An antibody Fv against an Opisthorchiidae peptidase A1 domain

An arginine on a target loop, met by both the heavy and the light chain, is the most distinctive residue of this site. The target is a peptidase A1 domain-containing protein from Opisthorchiidae, and the binder is an antibody Fv. Every structure and binding effect described here comes from prediction, and none has been measured.

Target sequence: MHSQGLITRRVFSFVFKRGGVDGTVIFGEFSKDQIRGRVHYVPLVHSSPTVTSWIVQVESITCEDGTSLVDNFSALLDTGSSRSYLPRILVDRLFSGVWAITSANGDIPCSAREEMPKLIVNLHRFHLSWLPKQYIVQLDTGLCQPGIQAIDPSVPVEAVLGLSFLRHSITVFDADSLRVGFAGIV

Starting design: VH: QVQLLQGGAGLLKPSETLSLTCAVYGGLFKKLKLSWIRQPPGKGLEWIGEINAQGLTAYNPSLESRISISVDTSKNQVFLRVRFVTAADTAVYFCSGSYWDQETGSLVQIWGQGTMVTVSS VL: DIVMTQSPLSLPVTPGEPASISCRSSQSLEDFQGNTSFVWYLQKPGQAPHLLIYLVSKRASGVPGRFSGSGSGTDFTLKISRVEVEDVGVYYCMQYTPESDTFGQGTKLEIK

The two are predicted to dock like this:
């Protein structure tokens, strides 16, 4: 979505309105008037000046009490994925016991949206909260399913952070500085 | 039990390059975030910078032009270089590692023993 | 950069009495999600520092229950409900927002 004469910087942002279902792409420098607070940047990994991969290091995903569910993996940020695909160890730890996924359709009790733990996604020098109401989706049918699945081992990335993660903040994709920014939704 | 052992020369002349090492023993290197902190004699702590096992760094902006932190994952070692030292760089230099302990649900920090570095005037 | 200002800088206490140390940041340490990256360290005489409190109020492993942390925004407090002789040393607050880590100047807690 980069054309000459329309963008002087190789920066774009993926923006949701609070409570909205549709994302909006904004090209060029991100205005501070469009965010709540400041933008927190993390560096890309596995990128070069000629090949940009929107992959960031995830230092850990922890519960609110500090308990670590998974440590140290890289994740592709993918606005084209409705779900997130994470290391199996996290999925097994998170979706176990009464929250085990036993349905062929991937259904879980909707009470999970009230009772499961708040997750902390720890990035380079920054962390993002990921609430149960954000990572467990209630379908139009009224049934609930996880917005998190285990990554297929054949996929050439360690993880994918899709819309179940990305739609809850503003994400700034900065190809010039090879970094990703996160900001609050106004 | 994870331990951090520091090495490197402690006596320098002005304009030389300070080189220090921090070796990690007892496992957990890949999940540690390692920091360098210094303390001039009789004074408080100053953060120099940090690095993780993947080589991602962050530096104190006031020192950034003169410092580099690097990692050798094959040896489980982290290195600090400070170029163009002056008497103001005289301090005890510490390395520190942090990680989340899944058993206790707690943040754990481990500190090296400190290396006294003196820059003669 | 964010400046961390501690008070008092020197804190003589009688064993058994409470103690309180303040730390103020030059700007809010709260991110857009309400998280605050703030820690307390203790450096005992002749030792490297060690972690006391992280995330404002969470005690590190092995830290006695007489230590507690609180605060939000720009104002943070470390409290010791009953000071013991082994609590002597220099207490440092630290913040670690994305730009850099910065320490307070230190508070020397001593018996008397």
């Amino acid at each position: 979505m980069h054309s000459q004469g329309l963008i002087t910087r190789r920066v774009f942002s993926f923006v949701f309105k609070r409570g909205g279902v549709d994302g909006t792409v904004i090209f060029g420098e991100f205005s501070k008037d469009q965010i709540r607070g400041r933008v927190h940047y993390v560096p890309l990994v596995h990128s070069s000046p000629t090949v940009t991969s929107w992959i960031v290091q995830v230092e850990s995903i922890t519960c609110e009490d500090g308990t670590s569910l998974v440590d140290n993996f890289s994740a592709l940020l993918d606005t084209g994925s409705s779900r997130s695909y994470l290391p199996r160890i996290l999925v097994d730890r998170l979706f176990s016991g009464v929250w085990a996924i036993t349905s062929a359709n991937g259904d879980i009790p909707c009470s999970a949206r009230e009772e499961m733990p708040k997750l902390i996604v720890n990035l380079h020098r920054f962390h993002l909260s990921w609430l149960p109401k954000q990572y467990i989706v209630q379908l139009d049918t009224g049934l609930c399913q996880p917005g998190i699945q285990a990554i297929d081992p054949s996929v050439p990335v360690e993880a994918v952070l899709g819309l179940s993660f990305l739609r809850h903040s503003i994400t700034v994709f900065d190809a010039d500085s090879l970094r990703v920014g996160f900001a609050g939704i106004v | 039990q994870v331990q951090l052992l520091q090495g490197g020369a402690g006596l320098l002349k002005p304009s030389e390059t300070l080189s220090l090492t921090c070796a990690v023993y007892g496992g957990l290197f890949k999940k540690l975030k390692l920091s360098w902190i210094r303390q001039p004699p009789g004074k408080g702590l100053e953060w120099i910078g940090e690095i993780n096992a993947q080589g991602l760094t962050a530096y104190n902006p006031s020192l950034e032009s003169r410092i580099s932190i690097s990692v050798d994952t094959s040896k489980n070692q982290v290195f600090l270089r400070v170029r163009f030292v002056t008497a103001a760089d005289t301090a005890v230099y510490f390395c520190s590692g942090s990680y989340w302990d899944q058993e206790t649900g707690s943040l754990v920090q481990i500190w090296g023993q400190g290396t006294m570095v003196t820059v003669s005037s | 950069d964010i400046v961390m200002t501690q008070s008092p800088l020197s804190l003589p206490v009688t064993p058994g009495e409470p103690a309180s140390i303040s730390c103020r940041s030059s700007q809010s340490l709260e991110d857009f999600q309400g998280n605050t990256s703030f820690v307390w360290y203790l450096q005992k005489p002749g030792q490297a520092p060690h972690l006391l409190i992280y995330l404002v109020s969470k005690r590190a492993s092995g830290v006695p229950g007489r230590f507690s942390g609180s605060g939000s925004g720009t104002d943070f407090t470390l409290k010791i409900s009953r000071v013991e002789v082994e609590d002597v040393g220099v207490y440092y607050c630290m913040q670690y927002t994305p730009e850099s880590d910065t320490f307070g100047q230190g508070t020397k807690l001593e018996i008397k």

Numbering runs sequentially along each chain. Binder residues are marked heavy or light, and all others belong to the target.

At the start, target Arg125 forms salt bridges with heavy Glu50 and light Asp101. Light Phe32 lies in a patch that includes His40, Phe126, Leu128 and Phe182, while CDR-H3 meets the loop carrying Gly66 and Ser68. Each round is compared with the reference, the best design so far.

Round 1. Light Thr97Ser, in CDR-L3, ranks about level with the starting design, which remains the reference. Both residues make a backbone hydrogen bond to Arg125, so the threonine methyl group appears dispensable. Elsewhere the changes run both ways: light Asn35 gains a hydrogen bond to Ser129, for example, while heavy Gln54 loses one to Asn72.

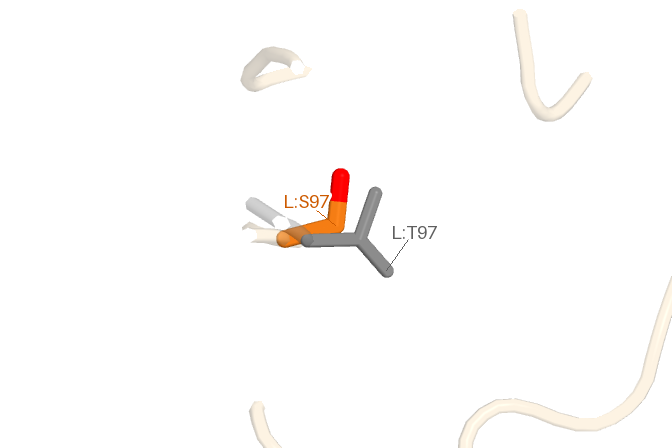
Light Thr97Ser is shown with the old side chain gray and the new one orange; target residues, blue in close-ups, are too distant to appear here. The close-ups each come from a single predicted structure, whose polar contacts are dashed; the text counts only contacts that most of the models share.

Round 2. Light Asp101Gln, also in CDR-L3, is predicted to weaken binding greatly and is dropped. The aspartate pairs with Arg125, whereas the variant cannot be placed reliably on the target. Glutamine removes the charge and adds a methylene. The extra length may be hard to accommodate, although this round alone cannot separate the two effects.

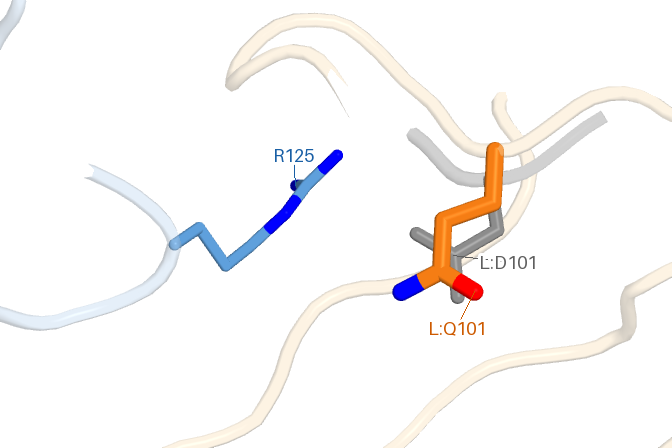
Light Asp101Gln is shown with target Arg125.

Round 3. Light Phe38Leu, in CDR-L1, ranks higher and becomes the reference. Neither side chain makes a lasting contact with the target. However, light Tyr96 now rests against Arg125, and heavy Trp100 gains a hydrogen bond to the Gly66 backbone. The benefit is probably indirect, with the smaller residue letting nearby loops settle differently.

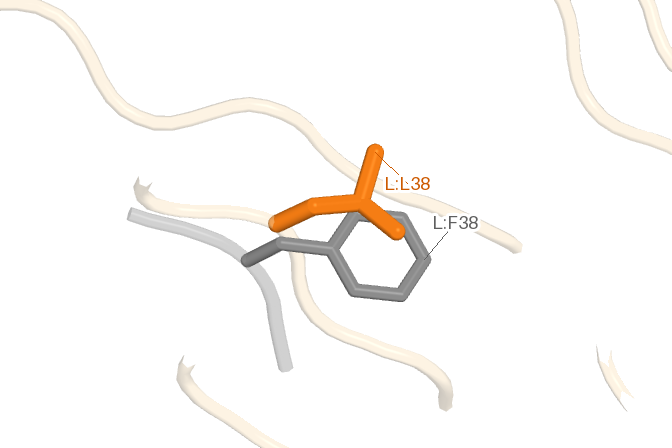
Light Phe38Leu is shown with no target residue near enough to draw.

Round 4. With light Gln33Met, in CDR-L1, the design ranks far lower and is set aside. The glutamine hydrogen-bonds to the backbone of His127 and Ser129 and leans on Leu128; the variant has no dependable placement. Methionine is similar in size but lacks the amide, which suggests that this target strand needs a polar partner.

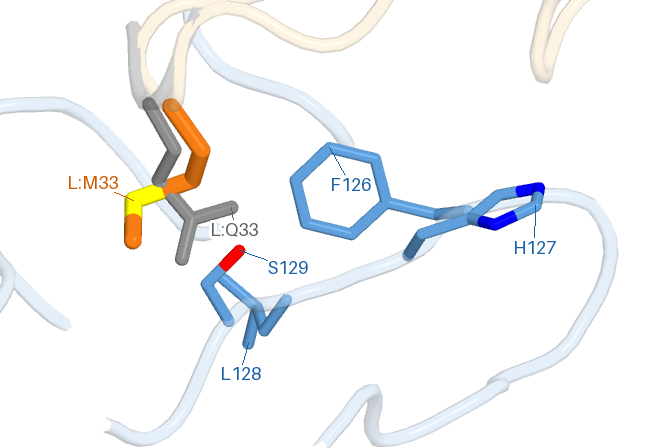
Light Gln33Met appears beside target Phe126, His127, Leu128 and Ser129.

Round 5. Light Ser37Gly/Thr97Glu, spanning CDR-L1 and CDR-L3, is predicted to weaken binding sharply, and neither substitution is kept. Light Glu97 retains the backbone hydrogen bond to Arg125 and adds a salt bridge to Arg38. Light Gly37 gives up the serine's glancing contact with His127, and heavy Trp100 loses its hold on Gly66. Glycine may loosen its loop, or glutamate may suit its surroundings poorly, but the pair does not tell us which. A new salt bridge evidently does not guarantee a better design.

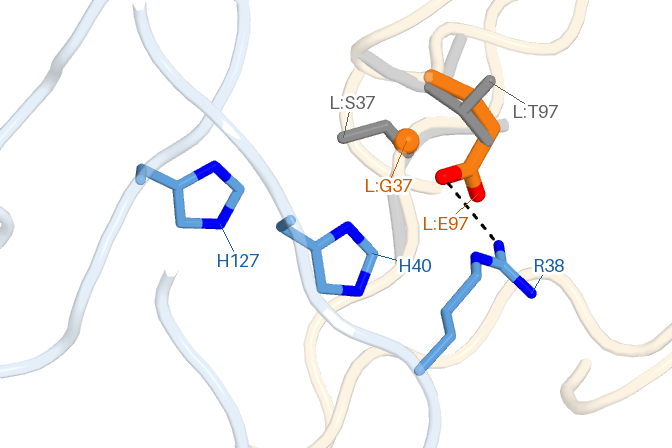
Light Ser37Gly/Thr97Glu is shown with target Arg38, His40 and His127.

Round 6. Heavy Ala58Asn, in CDR-H2, ranks far lower, leaving the reference unchanged. The alanine sits directly against Arg125, and with asparagine no trustworthy model of the complex emerges. Heavy Trp47 and heavy Glu50 press on the same arginine, so there is probably little room for a larger, polar group.

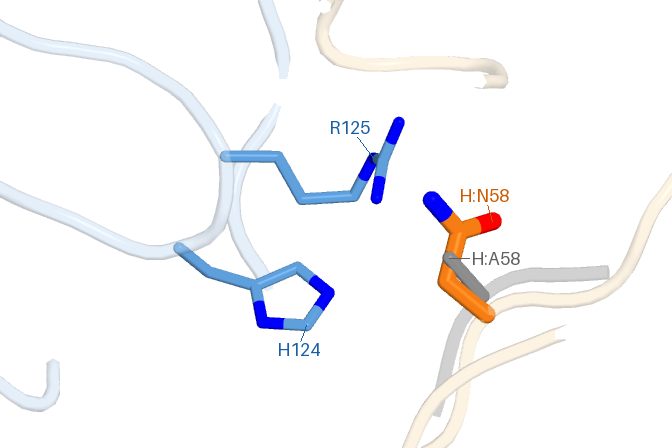
Heavy Ala58Asn appears with target His124 and Arg125.

Round 7. Light Asp101Asn leaves predicted binding essentially unchanged and is not carried forward. The salt bridge to Arg125 becomes a neutral hydrogen bond. Asparagine keeps the reach of aspartate, while the glutamine of round 2 carries the same amide one carbon farther out. Length therefore seems to matter more than charge here.

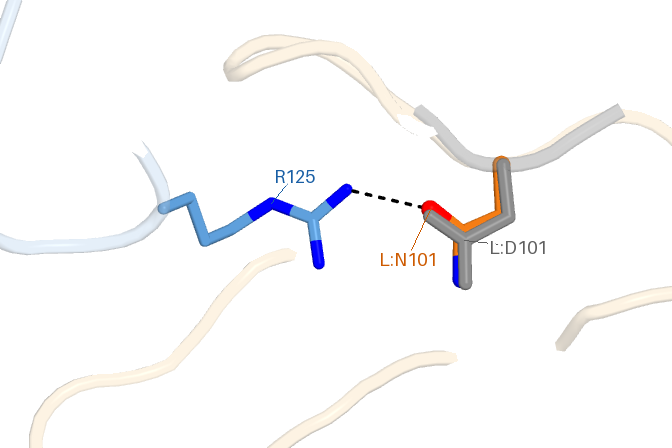
Light Asp101Asn is shown beside target Arg125.

Round 8. Heavy Lys30Ser/Gln102Glu is predicted to strengthen binding, and both substitutions enter the reference. Heavy position 30, in CDR-H1, has no persistent target contact before or after. In CDR-H3, heavy Glu102 still touches Ser68 but lacks the glutamine's hydrogen bond to it. These contacts do not explain the gain. Both changes make the binder more negative, which might help, but neither can be credited alone.

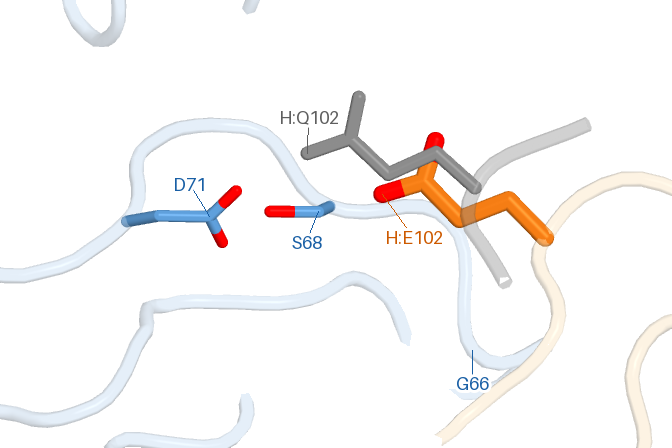
Heavy Gln102Glu is shown with target Gly66, Ser68 and Asp71.

Round 9. Light Phe32Leu, in CDR-L1, ranks far lower and is discarded. The phenylalanine makes a backbone hydrogen bond to Arg36 and nestles among His40, Phe126, Leu128, Ser169 and the stretch from Phe182 to Gly184. With leucine, the binder's position becomes uncertain. Hydrophobicity alone appears insufficient, and the broad, flat ring probably fills this patch in a way that a branched side chain cannot.

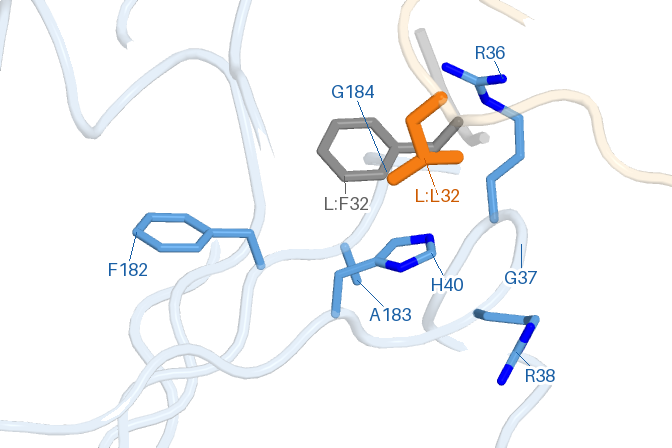
Light Phe32Leu is laid onto the earlier design's pose, near target Arg36, His40, Phe182, Ala183 and Gly184.

Round 10. Light Thr97Tyr is predicted to weaken binding, so the threonine stays. Tyrosine hydrogen-bonds to His40 and lies against both it and Phe126, while the backbone bond to Arg125 passes to light Tyr96. Meanwhile, light Asp31 loses its contacts with His40 and Phe126, and light Pro98 no longer packs against Arg125. The large ring seems to win its contacts by displacing those of its neighbours.

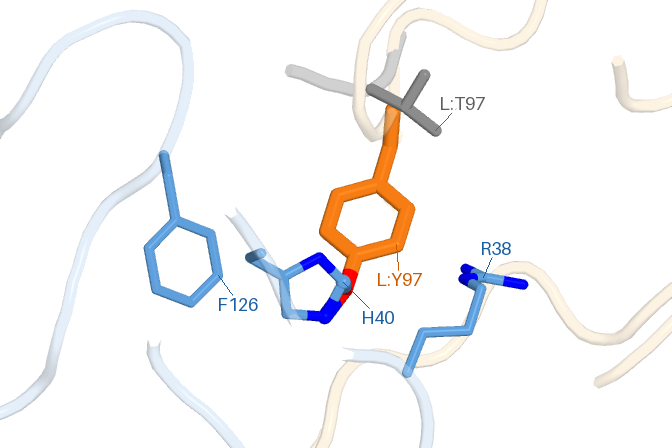
Light Thr97Tyr appears with target Arg38, His40 and Phe126.

Round 11. Light Gln27Ser/Phe32Thr, both in CDR-L1, ranks much lower and is not retained. In the reference, light Gln27 only grazes Arg38, whereas light Phe32 is extensively engaged. The variant has no reliable binding geometry. Given round 9, losing the ring is the likelier cause, though a contribution from light Ser27 cannot be excluded.

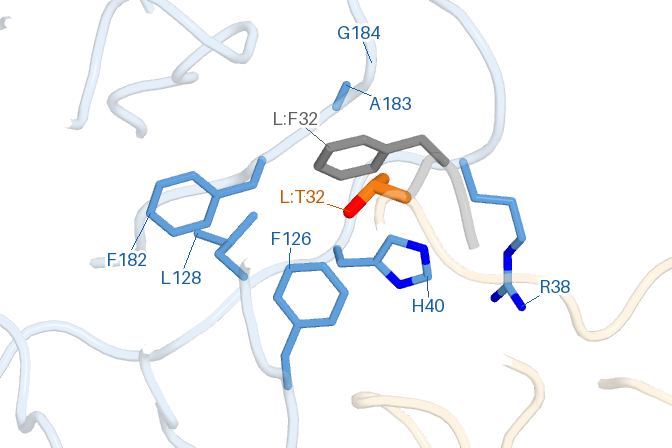
Light Phe32Thr is overlaid on the earlier design's pose, with target His40, Phe126, Leu128 and Phe182 among the residues drawn.

Round 12. Heavy Gly105Leu, in CDR-H3, ranks higher and gives the new reference. Glycine has no stable contact with the target, but leucine reaches Asp65. Since leucine cannot pair with that residue's charge, the gain plausibly comes from added surface contact with the loop that heavy Trp100 already meets. Replacing glycine may also make CDR-H3 less flexible.

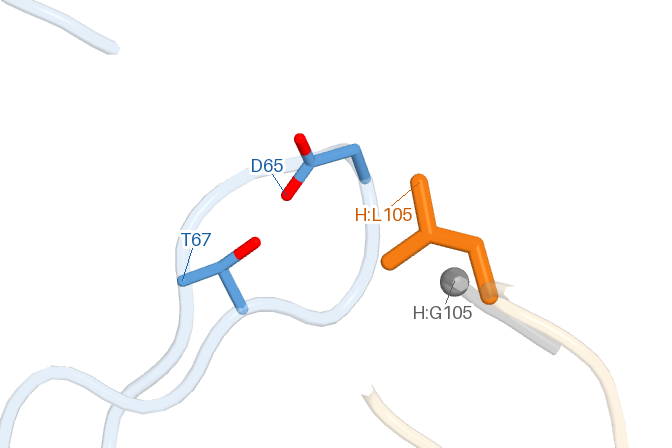
Heavy Gly105Leu is shown with target Asp65 and Thr67.

Round 13. Light Gln33Asp is predicted to weaken binding and is passed over. Aspartate keeps the Leu128 contact and the hydrogen bond to the Ser129 backbone, and engages Ser129 further. However, the bond to the His127 backbone disappears, and heavy Leu56 loses touch with Val45. The shorter carboxylate cannot donate a hydrogen bond as the glutamine amide can, which may make it a poorer match for this strand.

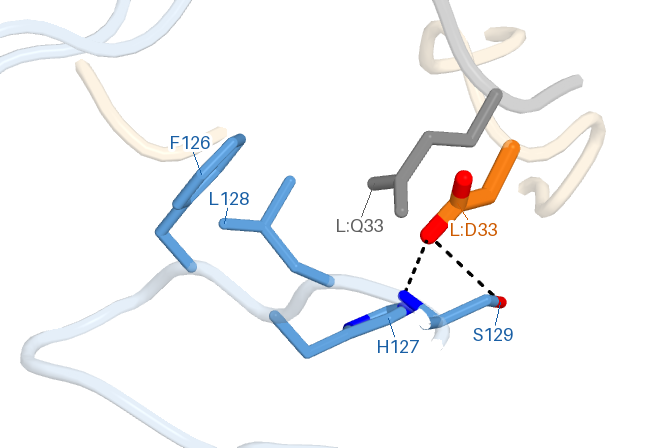
Light Gln33Asp appears alongside target Phe126, His127, Leu128 and Ser129.

Round 14. With light Asp31Thr/Phe32Lys, the design ranks far lower and the reference stands. Both original residues touch His40 and Phe126, and the variant cannot be positioned with any certainty. Putting a flexible, charged lysine into a largely nonpolar patch is probably costly, but its effect cannot be separated from that of the threonine.

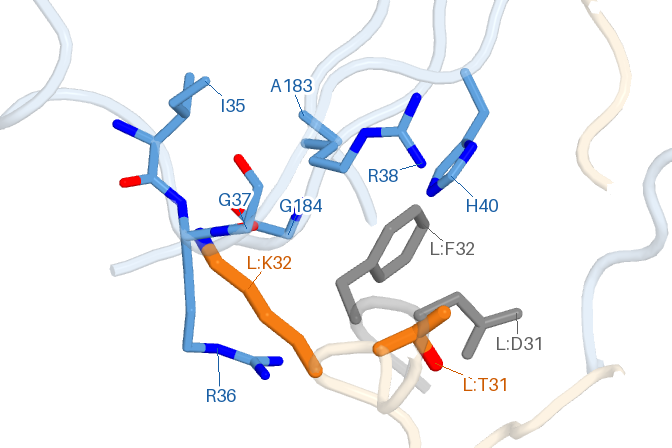
Light Asp31Thr/Phe32Lys is laid onto the earlier design's pose, near target Arg36, Arg38, His40, Ala183 and Gly184.

Round 15. Heavy Trp100Asn, in CDR-H3, ranks about the same as the reference and is not adopted. Tryptophan rests on Gly66 and bonds to its backbone; asparagine instead hydrogen-bonds to Ser68 and Asp71, and the binder shifts on the target. Heavy Glu102 gains a salt bridge to Arg93, but heavy Glu50 approaches the like-charged Glu59, and CDR-H2 loses packing against Val45, Gln57 and Asn72. The gains and losses appear to cancel.

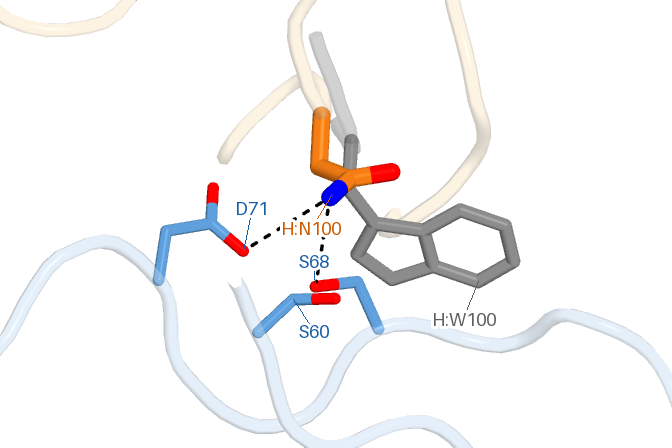
Heavy Trp100Asn is shown with the old binder laid onto the new pose, beside target Ser60, Ser68 and Asp71.

Round 16. Light Asp31Asn, in CDR-L1, is predicted to weaken binding greatly, and the aspartate is kept. Asparagine still touches His40 but loses Phe126, and light Gln33 no longer bonds to the His127 backbone. CDR-H2 also sheds some contacts, although CDR-H3 gains others. The aspartate has no salt bridge to the target, so the contacts only partly explain so large a drop. Its carboxylate may help hold CDR-L1 in shape.

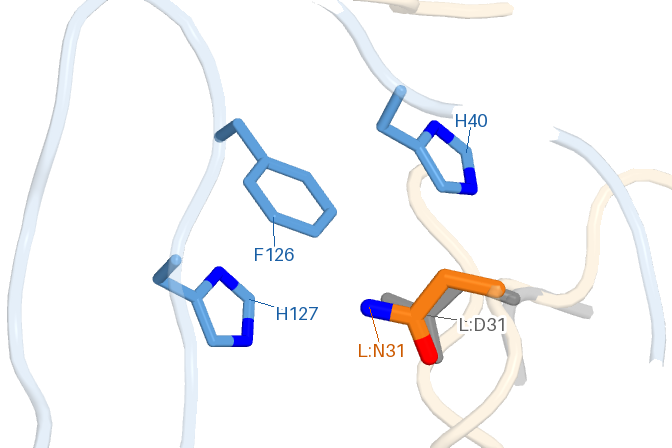
Light Asp31Asn appears with target His40, Phe126 and His127.

The best design overall is the reference from round 12, carrying light Phe38Leu and heavy Lys30Ser/Gln102Glu/Gly105Leu. It ranks far higher than the start, and its interface is predicted with confidence.

Final design: VH: QVQLLQGGAGLLKPSETLSLTCAVYGGLFSKLKLSWIRQPPGKGLEWIGEINAQGLTAYNPSLESRISISVDTSKNQVFLRVRFVTAADTAVYFCSGSYWDEETLSLVQIWGQGTMVTVSS VL: DIVMTQSPLSLPVTPGEPASISCRSSQSLEDFQGNTSLVWYLQKPGQAPHLLIYLVSKRASGVPGRFSGSGSGTDFTLKISRVEVEDVGVYYCMQYTPESDTFGQGTKLEIK

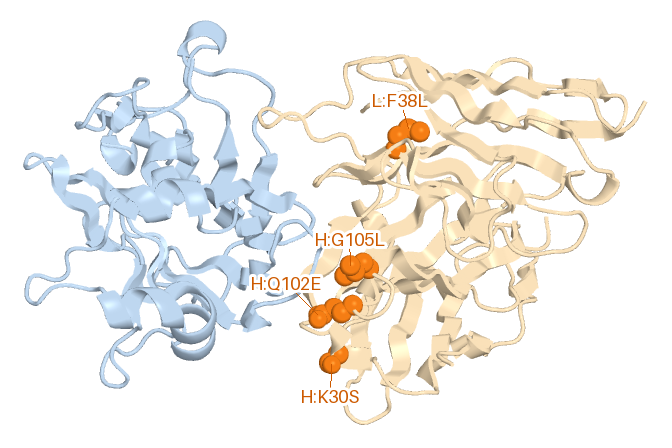
The whole final complex is shown with the target pale blue, the binder pale orange and the side chains that differ from the start as orange spheres.

Against this target, the predictions favor preserving the tip of CDR-L1: aspartate at light 31, the phenylalanine ring at light 32 for the patch around His40, Phe126 and Phe182, and glutamine at light 33 to bond with the backbone of His127 and Ser129. Around Arg125, which heavy Glu50 also holds, they favor compact side chains: alanine at heavy 58, threonine or serine at light 97, and aspartate or asparagine at light 101. They disfavor replacing the ring, neutralizing light Asp31, removing the amide of light Gln33 or adding bulk around the arginine.

The predicted gains come from outside these anchors. They favor leucine at heavy 105 to reach Asp65, leucine at light 38 away from direct contact, and heavy Ser30 and Glu102 taken together.